Mutating a minibinder against an ABC transporter protein

The target is an ABC transporter domain-containing protein from Fusobacterium.

Target sequence: MLLTVEDLTKIYIKKKILNNVSFSVKKGEIFGVLGKSGAGKSSIGKILLQLLKPTTGTILFEGKALSEVPRKDIQAIFQDPYSALNPSLKIGETLEEPLIANGISQKEKRRKKVEETLVKVGLLESDYEKYPEELSGGQQQRVCIAGAIILSPKLIICDEPIASLDLAIQVQILDLIHKINQEEGITFIFITHNLPAVYRIADRILLLYHGEVQEIQEVEEFFKNPKSDYGKKFLQTLNLIKNI

Starting binder sequence: MSNAEWLKLQIEKQKKLKQEAEEEFEKYLKEQKAKPDFSEDNPEFVEVKDEYEDIDGFHQNIVLWLQYKLDGLQ

Predicted complex (target, then binder):
Amino acid sequence: MLLTVEDLTKIYIKKKILNNVSFSVKKGEIFGVLGKSGAGKSSIGKILLQLLKPTTGTILFEGKALSEVPRKDIQAIFQDPYSALNPSLKIGETLEEPLIANGISQKEKRRKKVEETLVKVGLLESDYEKYPEELSGGQQQRVCIAGAIILSPKLIICDEPIASLDLAIQVQILDLIHKINQEEGITFIFITHNLPAVYRIADRILLLYHGEVQEIQEVEEFFKNPKSDYGKKFLQTLNLIKNI
Amino acid sequence: MSNAEWLKLQIEKQKKLKQEAEEEFEKYLKEQKAKPDFSEDNPEFVEVKDEYEDIDGFHQNIVLWLQYKLDGLQ
């Protein structure tokens, strides 16, 4: 197991945002966390990124507490790439920053790593020289994905990574995430409300409702035979049974 | 300017936008509660409330990951 979460509870202003959430994630897996707005999905992501402290519960990453895990091993992809790309810097300069922060002092080594990573996300080595305004929205999202993978992390948290993208670009980004998972062996936790996205790329799904786990299943089995009452209602509402 | 300075400015911008959305909803809520037939279960009210919660969550998520990136530079 790469990640083990046991009895995770988060209380905020006397309200349980998460209530005894337990799950595990295997190395190389794409694990979906599915639910409607307000279900607690983003709180799970925030806790795993150490941006929010749990009230109680145990989280082990390769058998270690989260506080002992190097930051480079857990990275994130977020829904709005535009706010993170400094317009006064070339994208290559921005992508070198995690390498500098992690002790790669030789510029030639950083440049080579950036160029290799740009190719991995379907961009050109020459895109190193571009500023953010010279890129389409889809290309800017690919740069943000490059930033997440450049340190060769063990886990990437994706929090609604396609929500701001038009439909054609959404499919491209989902396929890119899947390709990176398959080729690099990186584990993903994919937090979303988007059922078609989960069906397309996830291996297993955790269905969350009011801070509580409703079920955890392989994606195909969830769509064929949801176990929980909420899962049955969720799929009936979306009419996703046909042609799956 | 540096990436750290840029990120700090973006965080403050998103916090302000989040606060503005919260203030707009509070004004709407006050206006709705003044109506004699107000109900929290009214479908139109629920739709507006859900929209503001989505806007609030959107800005908060951007603050989250900008802070995450900023922490990675320190």

Every structure here, and every verdict on whether a mutation helps, harms or preserves binding, is computed rather than measured.

1. Problem: The starting binder is the first template, meaning the best design so far. Its Asn3, in helix 1, hydrogen-bonds to target Asn86 and Glu97 and touches Leu89; its Trp65, in helix 2, rests on target Phe78, Asp80 and Ala84. Is Asn3Lys + Trp65Tyr a gain or a loss for binding, in your view? Solution: Seemingly a large loss, by prediction, so the template stays. The mutant has no reliably modelled pose. Lysine may be unable to reproduce asparagine's hydrogen bonds, but the two mutations cannot be judged separately.

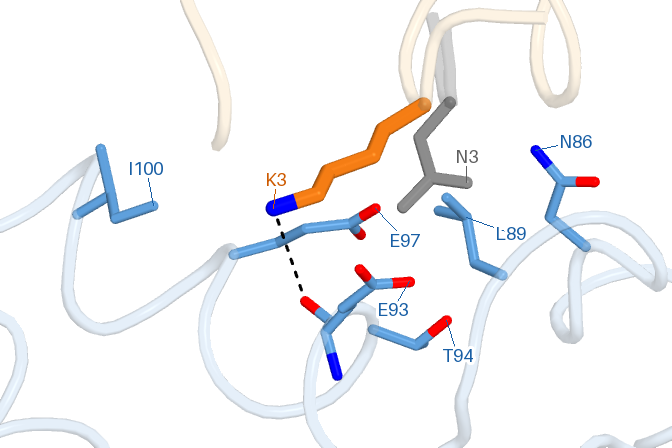
Asn3Lys, with the old side chain gray, the new one orange, and target residues including Asn86, Leu89 and Glu97 blue. Throughout, dashed lines are the polar contacts of just the one model drawn; some don't hold up in repeat predictions, and the text doesn't count them.

2. Problem: Binder Gln14, in helix 1, grazes target Ser83. Binder Tyr68, in helix 2, lies against target Leu49, Leu51, Arg71 and Ala76 and hydrogen-bonds to the Ile74 backbone. How would you rate Gln14Tyr + Tyr68Phe for affinity: positive, negative or null? Solution: Positive, the prediction says, and this becomes the template. Phe68 gives up the hydrogen bond but keeps the packing and adds target Gln75, while Tyr14 remains marginal. This largely nonpolar patch may prefer a ring without a hydroxyl, though either mutation could be responsible.

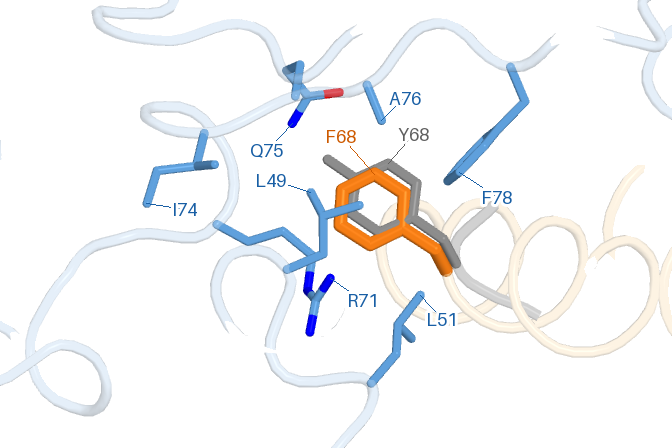
Tyr68Phe among target Leu49, Leu51, Arg71, Ile74, Gln75 and Ala76.

3. Problem: Binder Leu73, at the end of helix 2, touches target Glu97 and Pro98. Is predicted binding gained or reduced with Leu73Glu? Solution: Neither; it is about unchanged, and the template stays. Glu73 sits close to the like charge of target Glu97, which loses its hydrogen bond to binder Asn3. Other contacts shift both ways, and a new bond from binder Gln10 to the target Ser83 backbone may help offset the repulsion.

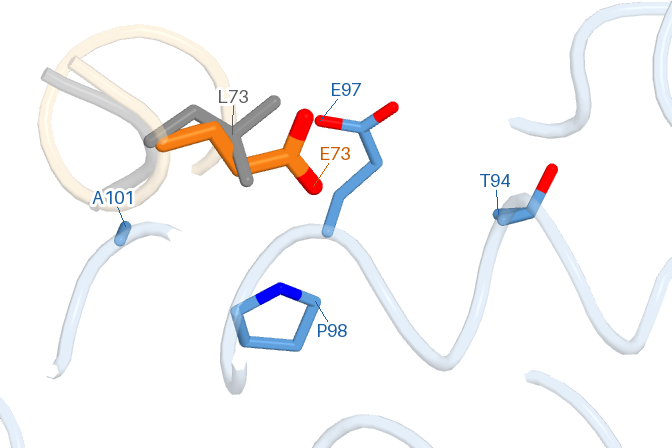
Leu73Glu beside target Thr94, Glu97, Pro98 and Ala101.

4. Problem: Binder Asn3 hydrogen-bonds to target Asn86, Thr94 and Glu97, while its helix 1 neighbor Trp6 covers the target stretch from Ser83 to Pro87. Would you call Asn3Phe + Trp6Tyr a gain or a loss? Solution: Seemingly a loss of predicted binding, and neither mutation is kept. Phe3 touches target Thr94 and Glu97 without hydrogen bonds, Tyr6 reaches only target Leu85, Asn86 and Pro87, and binder Met1 loses its backbone bond to target Asn86. Both the missing bonds and the smaller ring at position 6 plausibly contribute.

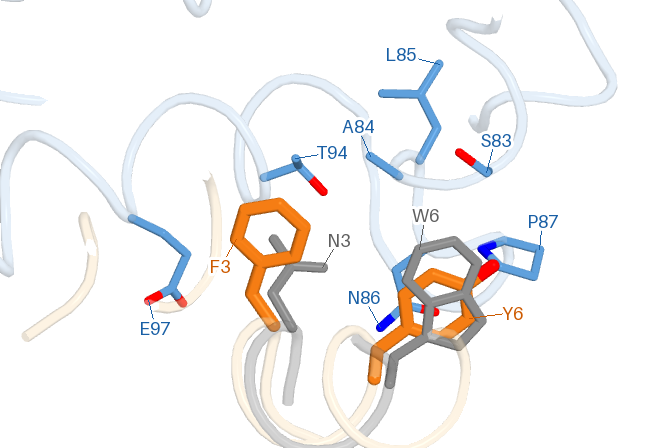
Asn3Phe + Trp6Tyr with target Ser83 through Pro87, Thr94 and Glu97.

5. Problem: Binder Phe68 nestles among target Leu49, Leu51, Arg71, Gln75 and Ala76. Is Phe68Met positive, negative or null for predicted affinity? Solution: Negative, most likely, so Phe68 stays. Methionine keeps the target's two leucines and Ala76 but loses Arg71 and Gln75, and contacts gained by binder Asp54 and Phe58 do not make up for it. This single mutation suggests that being hydrophobic is not enough: a broad, rigid ring seems to fill the patch better than a flexible chain.

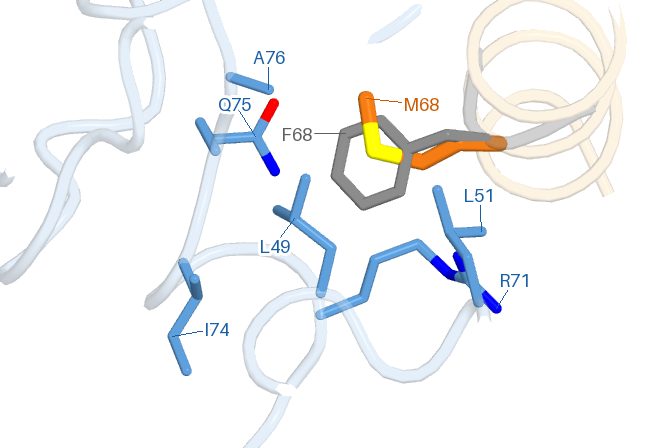
Phe68Met facing target Leu49, Leu51, Arg71, Gln75 and Ala76.

6. Problem: Binder Leu64, in helix 2, leans on target Lys46. Is binding gained or reduced with Leu64His? Solution: Neither; it is computed to be much the same, and the template stands. His64 keeps the contact and adds a hydrogen bond to target Lys46. A polar residue is evidently acceptable here, but the new bond may only repay the cost of taking both groups away from water.

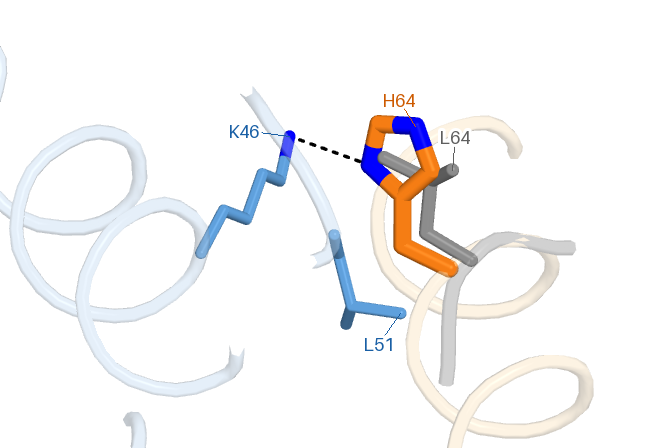
Leu64His next to target Lys46 and Leu51.

7. Problem: Binder Gln10, in helix 1, hardly reaches target Ser83, while binder Phe68 fills the patch around target Leu49 and Leu51. In your view, is Gln10Val + Phe68Glu a gain or a loss? Solution: Seemingly a large loss of predicted binding; the template is retained. No trustworthy pose emerges, so the new contacts are unknown. Placing a charged carboxylate against leucines is the likelier cause, although Gln10Val is not tested alone.

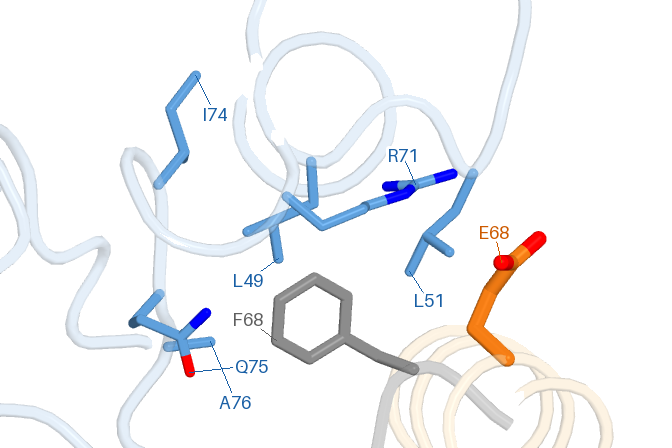
Phe68Glu with target Leu49, Leu51, Arg71 and Ala76.

8. Problem: Binder Asn3 bonds to target Asn86, Thr94 and Glu97, and binder Phe68 sits on the target's leucine patch. How do you rate Asn3Lys + Phe68Tyr for affinity? Solution: Strongly negative in the prediction, and the mutant is set aside. It cannot be placed on the target with confidence. Since the starting binder is modelled in place with Tyr68, suspicion falls on Lys3. Lysine might seem a good partner for target Glu97, but it is longer than asparagine and can only donate hydrogen bonds, whereas an amide also accepts them.

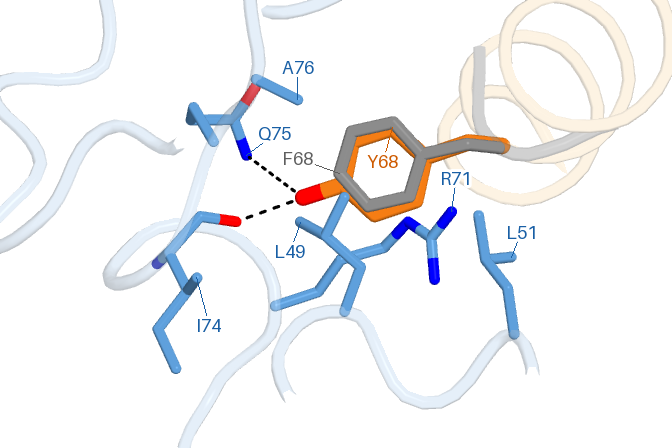
Phe68Tyr near target Leu49, Leu51, Arg71 and Ile74.

9. Problem: Binder Asn3 also lies against target Leu89, and the ring of binder Phe68 spans target Leu49, Leu51 and Arg71. Is predicted binding gained or reduced with Asn3Arg + Phe68Ala? Solution: Greatly reduced, leaving the template as it is. There is no dependable structure to inspect. Arginine may be too bulky for the small polar site, and alanine removes the whole ring, so either or both could be at fault.

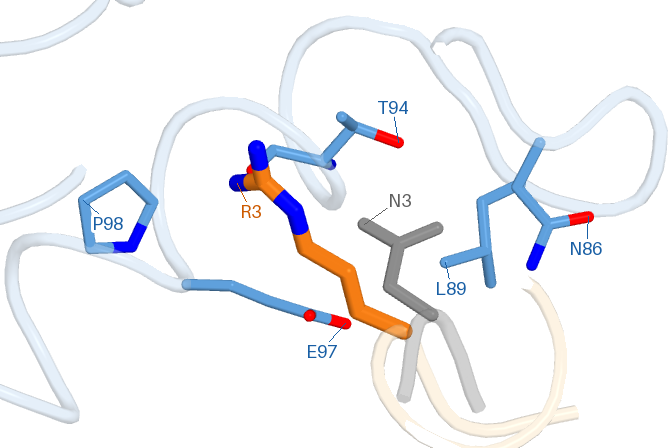
Asn3Arg, with the mutant laid onto the template's pose, near target Asn86, Leu89, Thr94 and Glu97.

10. Problem: In helix 2, binder Phe58 brushes target Gln79, and binder Leu73 meets target Glu97 and Pro98. Would you judge Phe58Asn + Leu73Trp a gain or a loss? Solution: Seemingly neither; predicted binding is a wash, and the template stays. Asn58 hydrogen-bonds to target Gln79, and Trp73 extends its packing to target Thr94. The contacts do not explain why these additions bring no benefit.

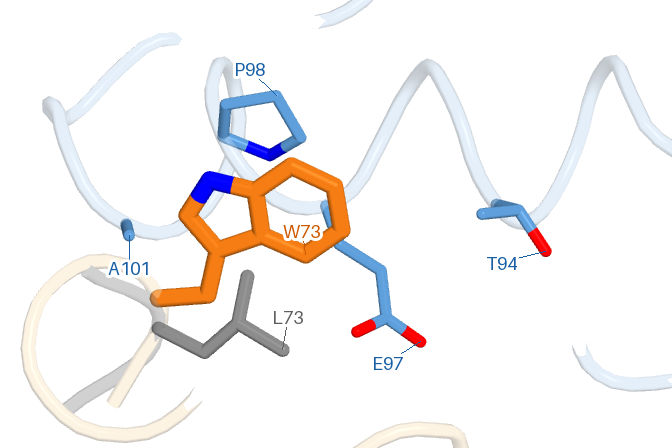
Leu73Trp alongside target Thr94, Glu97, Pro98 and Ala101.

11. Problem: Binder Phe58 has only its glancing contact with target Gln79, while binder Trp65 rests on target Phe78 and Ala84. Is Phe58Tyr + Trp65Tyr positive, negative or null for predicted affinity? Solution: Positive, most likely, and both mutations enter the template. Tyr58 settles against target Gln79 and hydrogen-bonds to Asp80. Tyr65 keeps target Phe78, while target Ala84 now meets binder Leu66. A ring that both packs and bonds at position 58 may explain the gain, though it is not isolated. That Tyr65 is tolerated further implicates Lys3 in the first mutant.

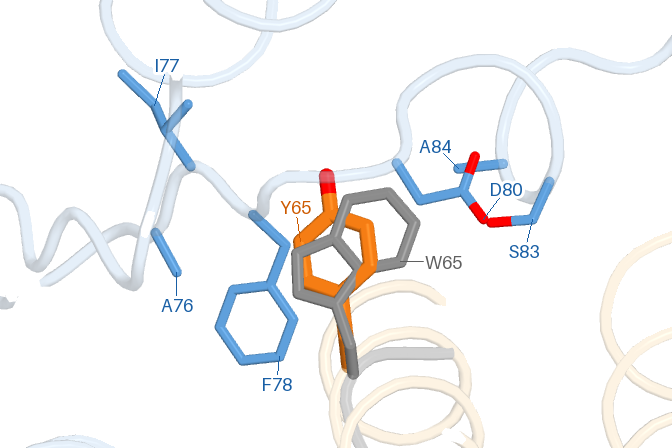
Trp65Tyr with target Phe78, Asp80, Ser83 and Ala84.

12. Problem: Binder Trp6 lies over target Leu85, Asn86 and Pro87, and binder Phe68 over the target's leucine patch. Is binding gained or reduced with Trp6Lys + Phe68Asp? Solution: Sharply reduced, as computed, and neither mutation is carried forward. The mutant's placement is uncertain. Exchanging an aromatic ring for a charge on each helix probably removes much of the nonpolar packing and adds groups that are costly to bury.

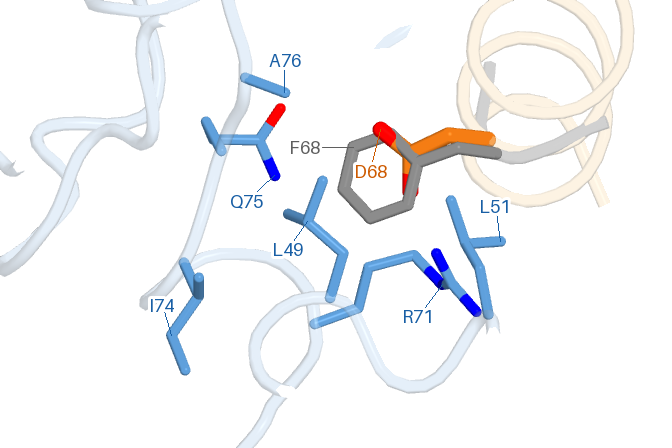
Phe68Asp, with the mutant superimposed on the template's pose, among target Leu49, Leu51, Arg71 and Ala76.

13. Problem: In helix 2, binder Asp54 just reaches target Ser37, while binder Phe68 contacts target Leu49, Leu51 and their neighbors. Do you see Asp54Asn + Phe68Pro as a gain or a loss? Solution: Seemingly a heavy loss in modelled binding, so the template holds. No convincing complex is predicted. Proline lacks both the aromatic ring and the backbone hydrogen that a helix relies on, making it a likelier culprit than the mild change at position 54.

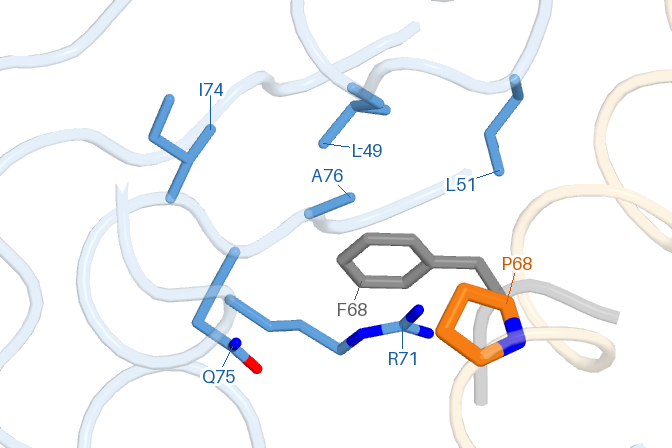
Phe68Pro opposite target Leu49, Leu51, Gln75 and Ala76.

14. Problem: Binder Asn3 hydrogen-bonds to target Asn86 and Glu97, and binder Tyr58 engages target Gln79 and Asp80. How would you rate Asn3Lys + Tyr58Ser for predicted affinity? Solution: Very negative, most likely, and the template is unchanged. As with the earlier Lys3 mutants, no reliable pose is found. That pattern points to lysine again, although shrinking Tyr58 to serine may add to the damage.

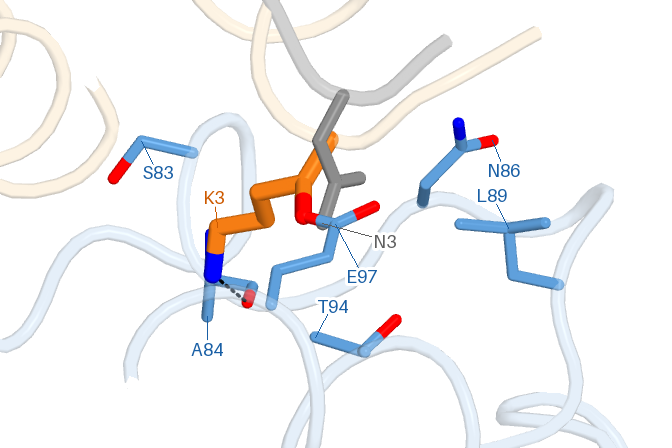
Asn3Lys amid target Asn86, Leu89, Thr94 and Glu97.

15. Problem: Binder Trp6 covers target Leu85, Asn86 and Pro87, and binder Leu73 touches target Glu97. Is predicted binding gained or reduced with Trp6Ile + Leu73Ala? Solution: Reduced by a wide margin; the mutant, which has no credible pose, is dropped. Position 73 has accepted very different residues, so losing Trp6 is the more plausible cause. A short, branched isoleucine probably cannot cover the target loop as tryptophan's flat rings do.

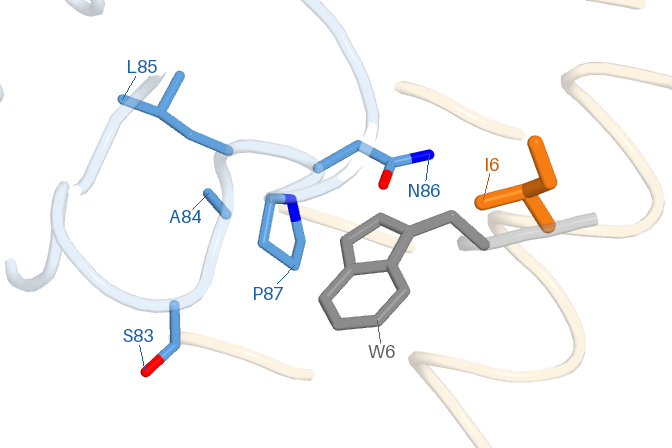
Trp6Ile beside target Ser83, Ala84, Leu85, Asn86 and Pro87.

16. Problem: Binder Ile62, in helix 2, presses against target Asp80. Would you say Ile62Gln is a gain or a loss? Solution: Seemingly a gain in predicted binding, and Gln62 joins the template. It hydrogen-bonds to target Ser83 and to the backbone of target Gln79. With only one mutation, the credit is clear. The likely reason is that an amide can satisfy polar groups on this loop that isoleucine could merely cover.

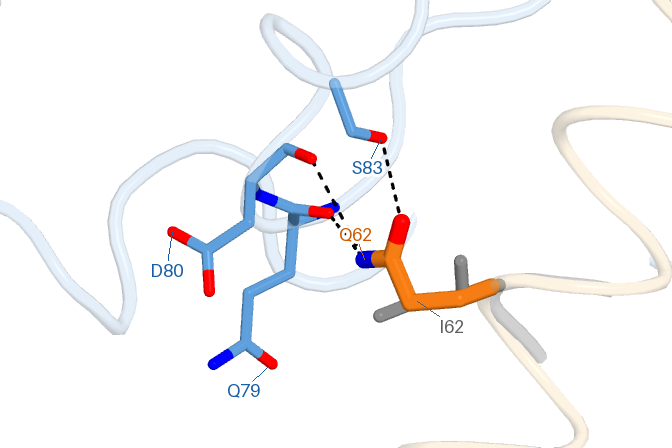
Ile62Gln with target Gln79, Asp80 and Ser83.

17. Problem: In helix 2, binder Asn61 hydrogen-bonds to target Lys46, and binder Lys69 skims target Ala76 and Gly147. Is Asn61Leu + Lys69Arg positive, negative or null for affinity? Solution: Negative, by prediction, so the template stays. Leu61 lies against target Asp159, and Arg69 against target Ala84. Trading a hydrogen bond for a nonpolar group beside an acid seems a poor exchange, though arginine may share the blame.

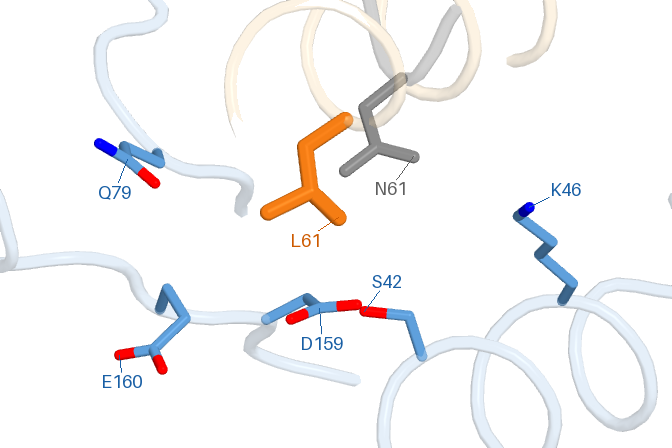
Asn61Leu near target Ser42, Lys46, Gln79 and Asp159.

18. Problem: Also in helix 2, binder Leu64 rests on target Lys46, and binder Asp71 makes faint contact with target Arg71. Is predicted binding gained or reduced with Leu64Asp + Asp71Ala? Solution: Gained, and this mutant becomes the template. Asp64 keeps the contact with target Lys46 and forms a salt bridge to it, Ala71 stays peripheral, and binder Tyr65 picks up target Leu51. Charge pairing may supply what histidine's hydrogen bond did not, but a contribution from Asp71Ala cannot be excluded.

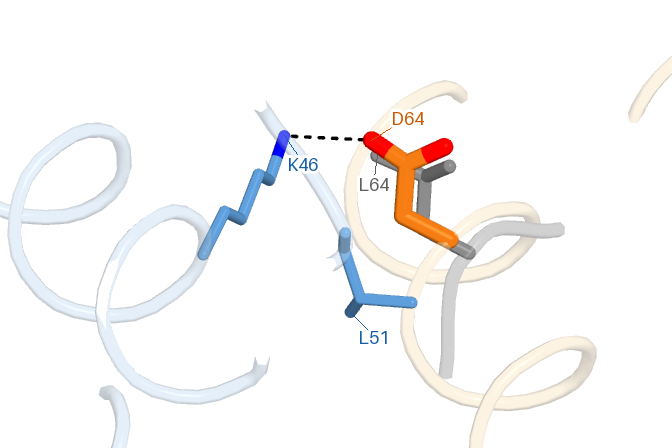
Leu64Asp beside target Lys46 and Leu51.

The best design overall is mutant 18, which carries Gln14Tyr + Phe58Tyr + Ile62Gln + Leu64Asp + Trp65Tyr + Tyr68Phe + Asp71Ala. It is predicted to bind far better than the starting binder, and its interface is modelled with confidence.

Final binder sequence: MSNAEWLKLQIEKYKKLKQEAEEEFEKYLKEQKAKPDFSEDNPEFVEVKDEYEDIDGYHQNQVDYLQFKLAGLQ

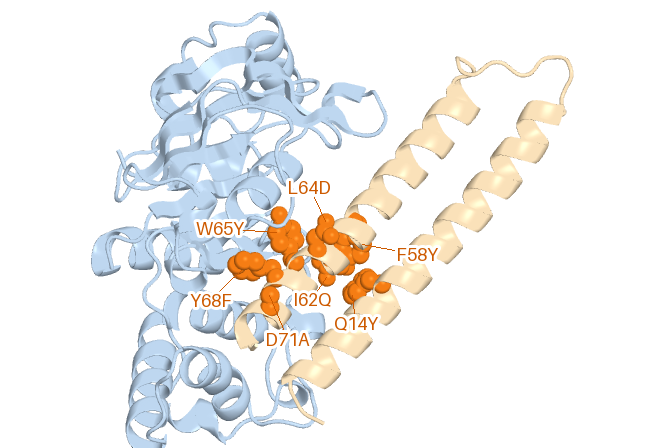
The whole final complex, with the target pale blue, the binder pale orange, and side chains that differ from the start as orange spheres.

On the binder's first helix, the predictions favor a small amide and a large aromatic side chain. Asn3 hydrogen-bonds to target Asn86, Thr94 and Glu97, while binder Trp6 covers the target loop from Leu85 to Pro87. Every mutant replacing either fares worse, although each also carries a second mutation.

On the second helix, they favor Phe68 against target Leu49, Leu51, Arg71, Gln75 and Ala76, with binder Tyr65 and Leu66 on target Phe78. Around this nonpolar core they favor matched polar partners: Tyr58 for target Gln79 and Asp80, glutamine at position 62 beside the same loop, and Asn61 and Asp64 for target Lys46. The hydrogen bonds of Gln62 are less certain than its benefit, since in the final model it packs against target Phe78 instead.

The predictions argue against long positive side chains or a bulky ring at binder position 3, smaller residues at position 6, and charge, proline or loss of the ring at position 68. Leucine at position 61 is also suspect. Binder position 73 appears more forgiving, but extra contact there brings no evident gain in predicted binding.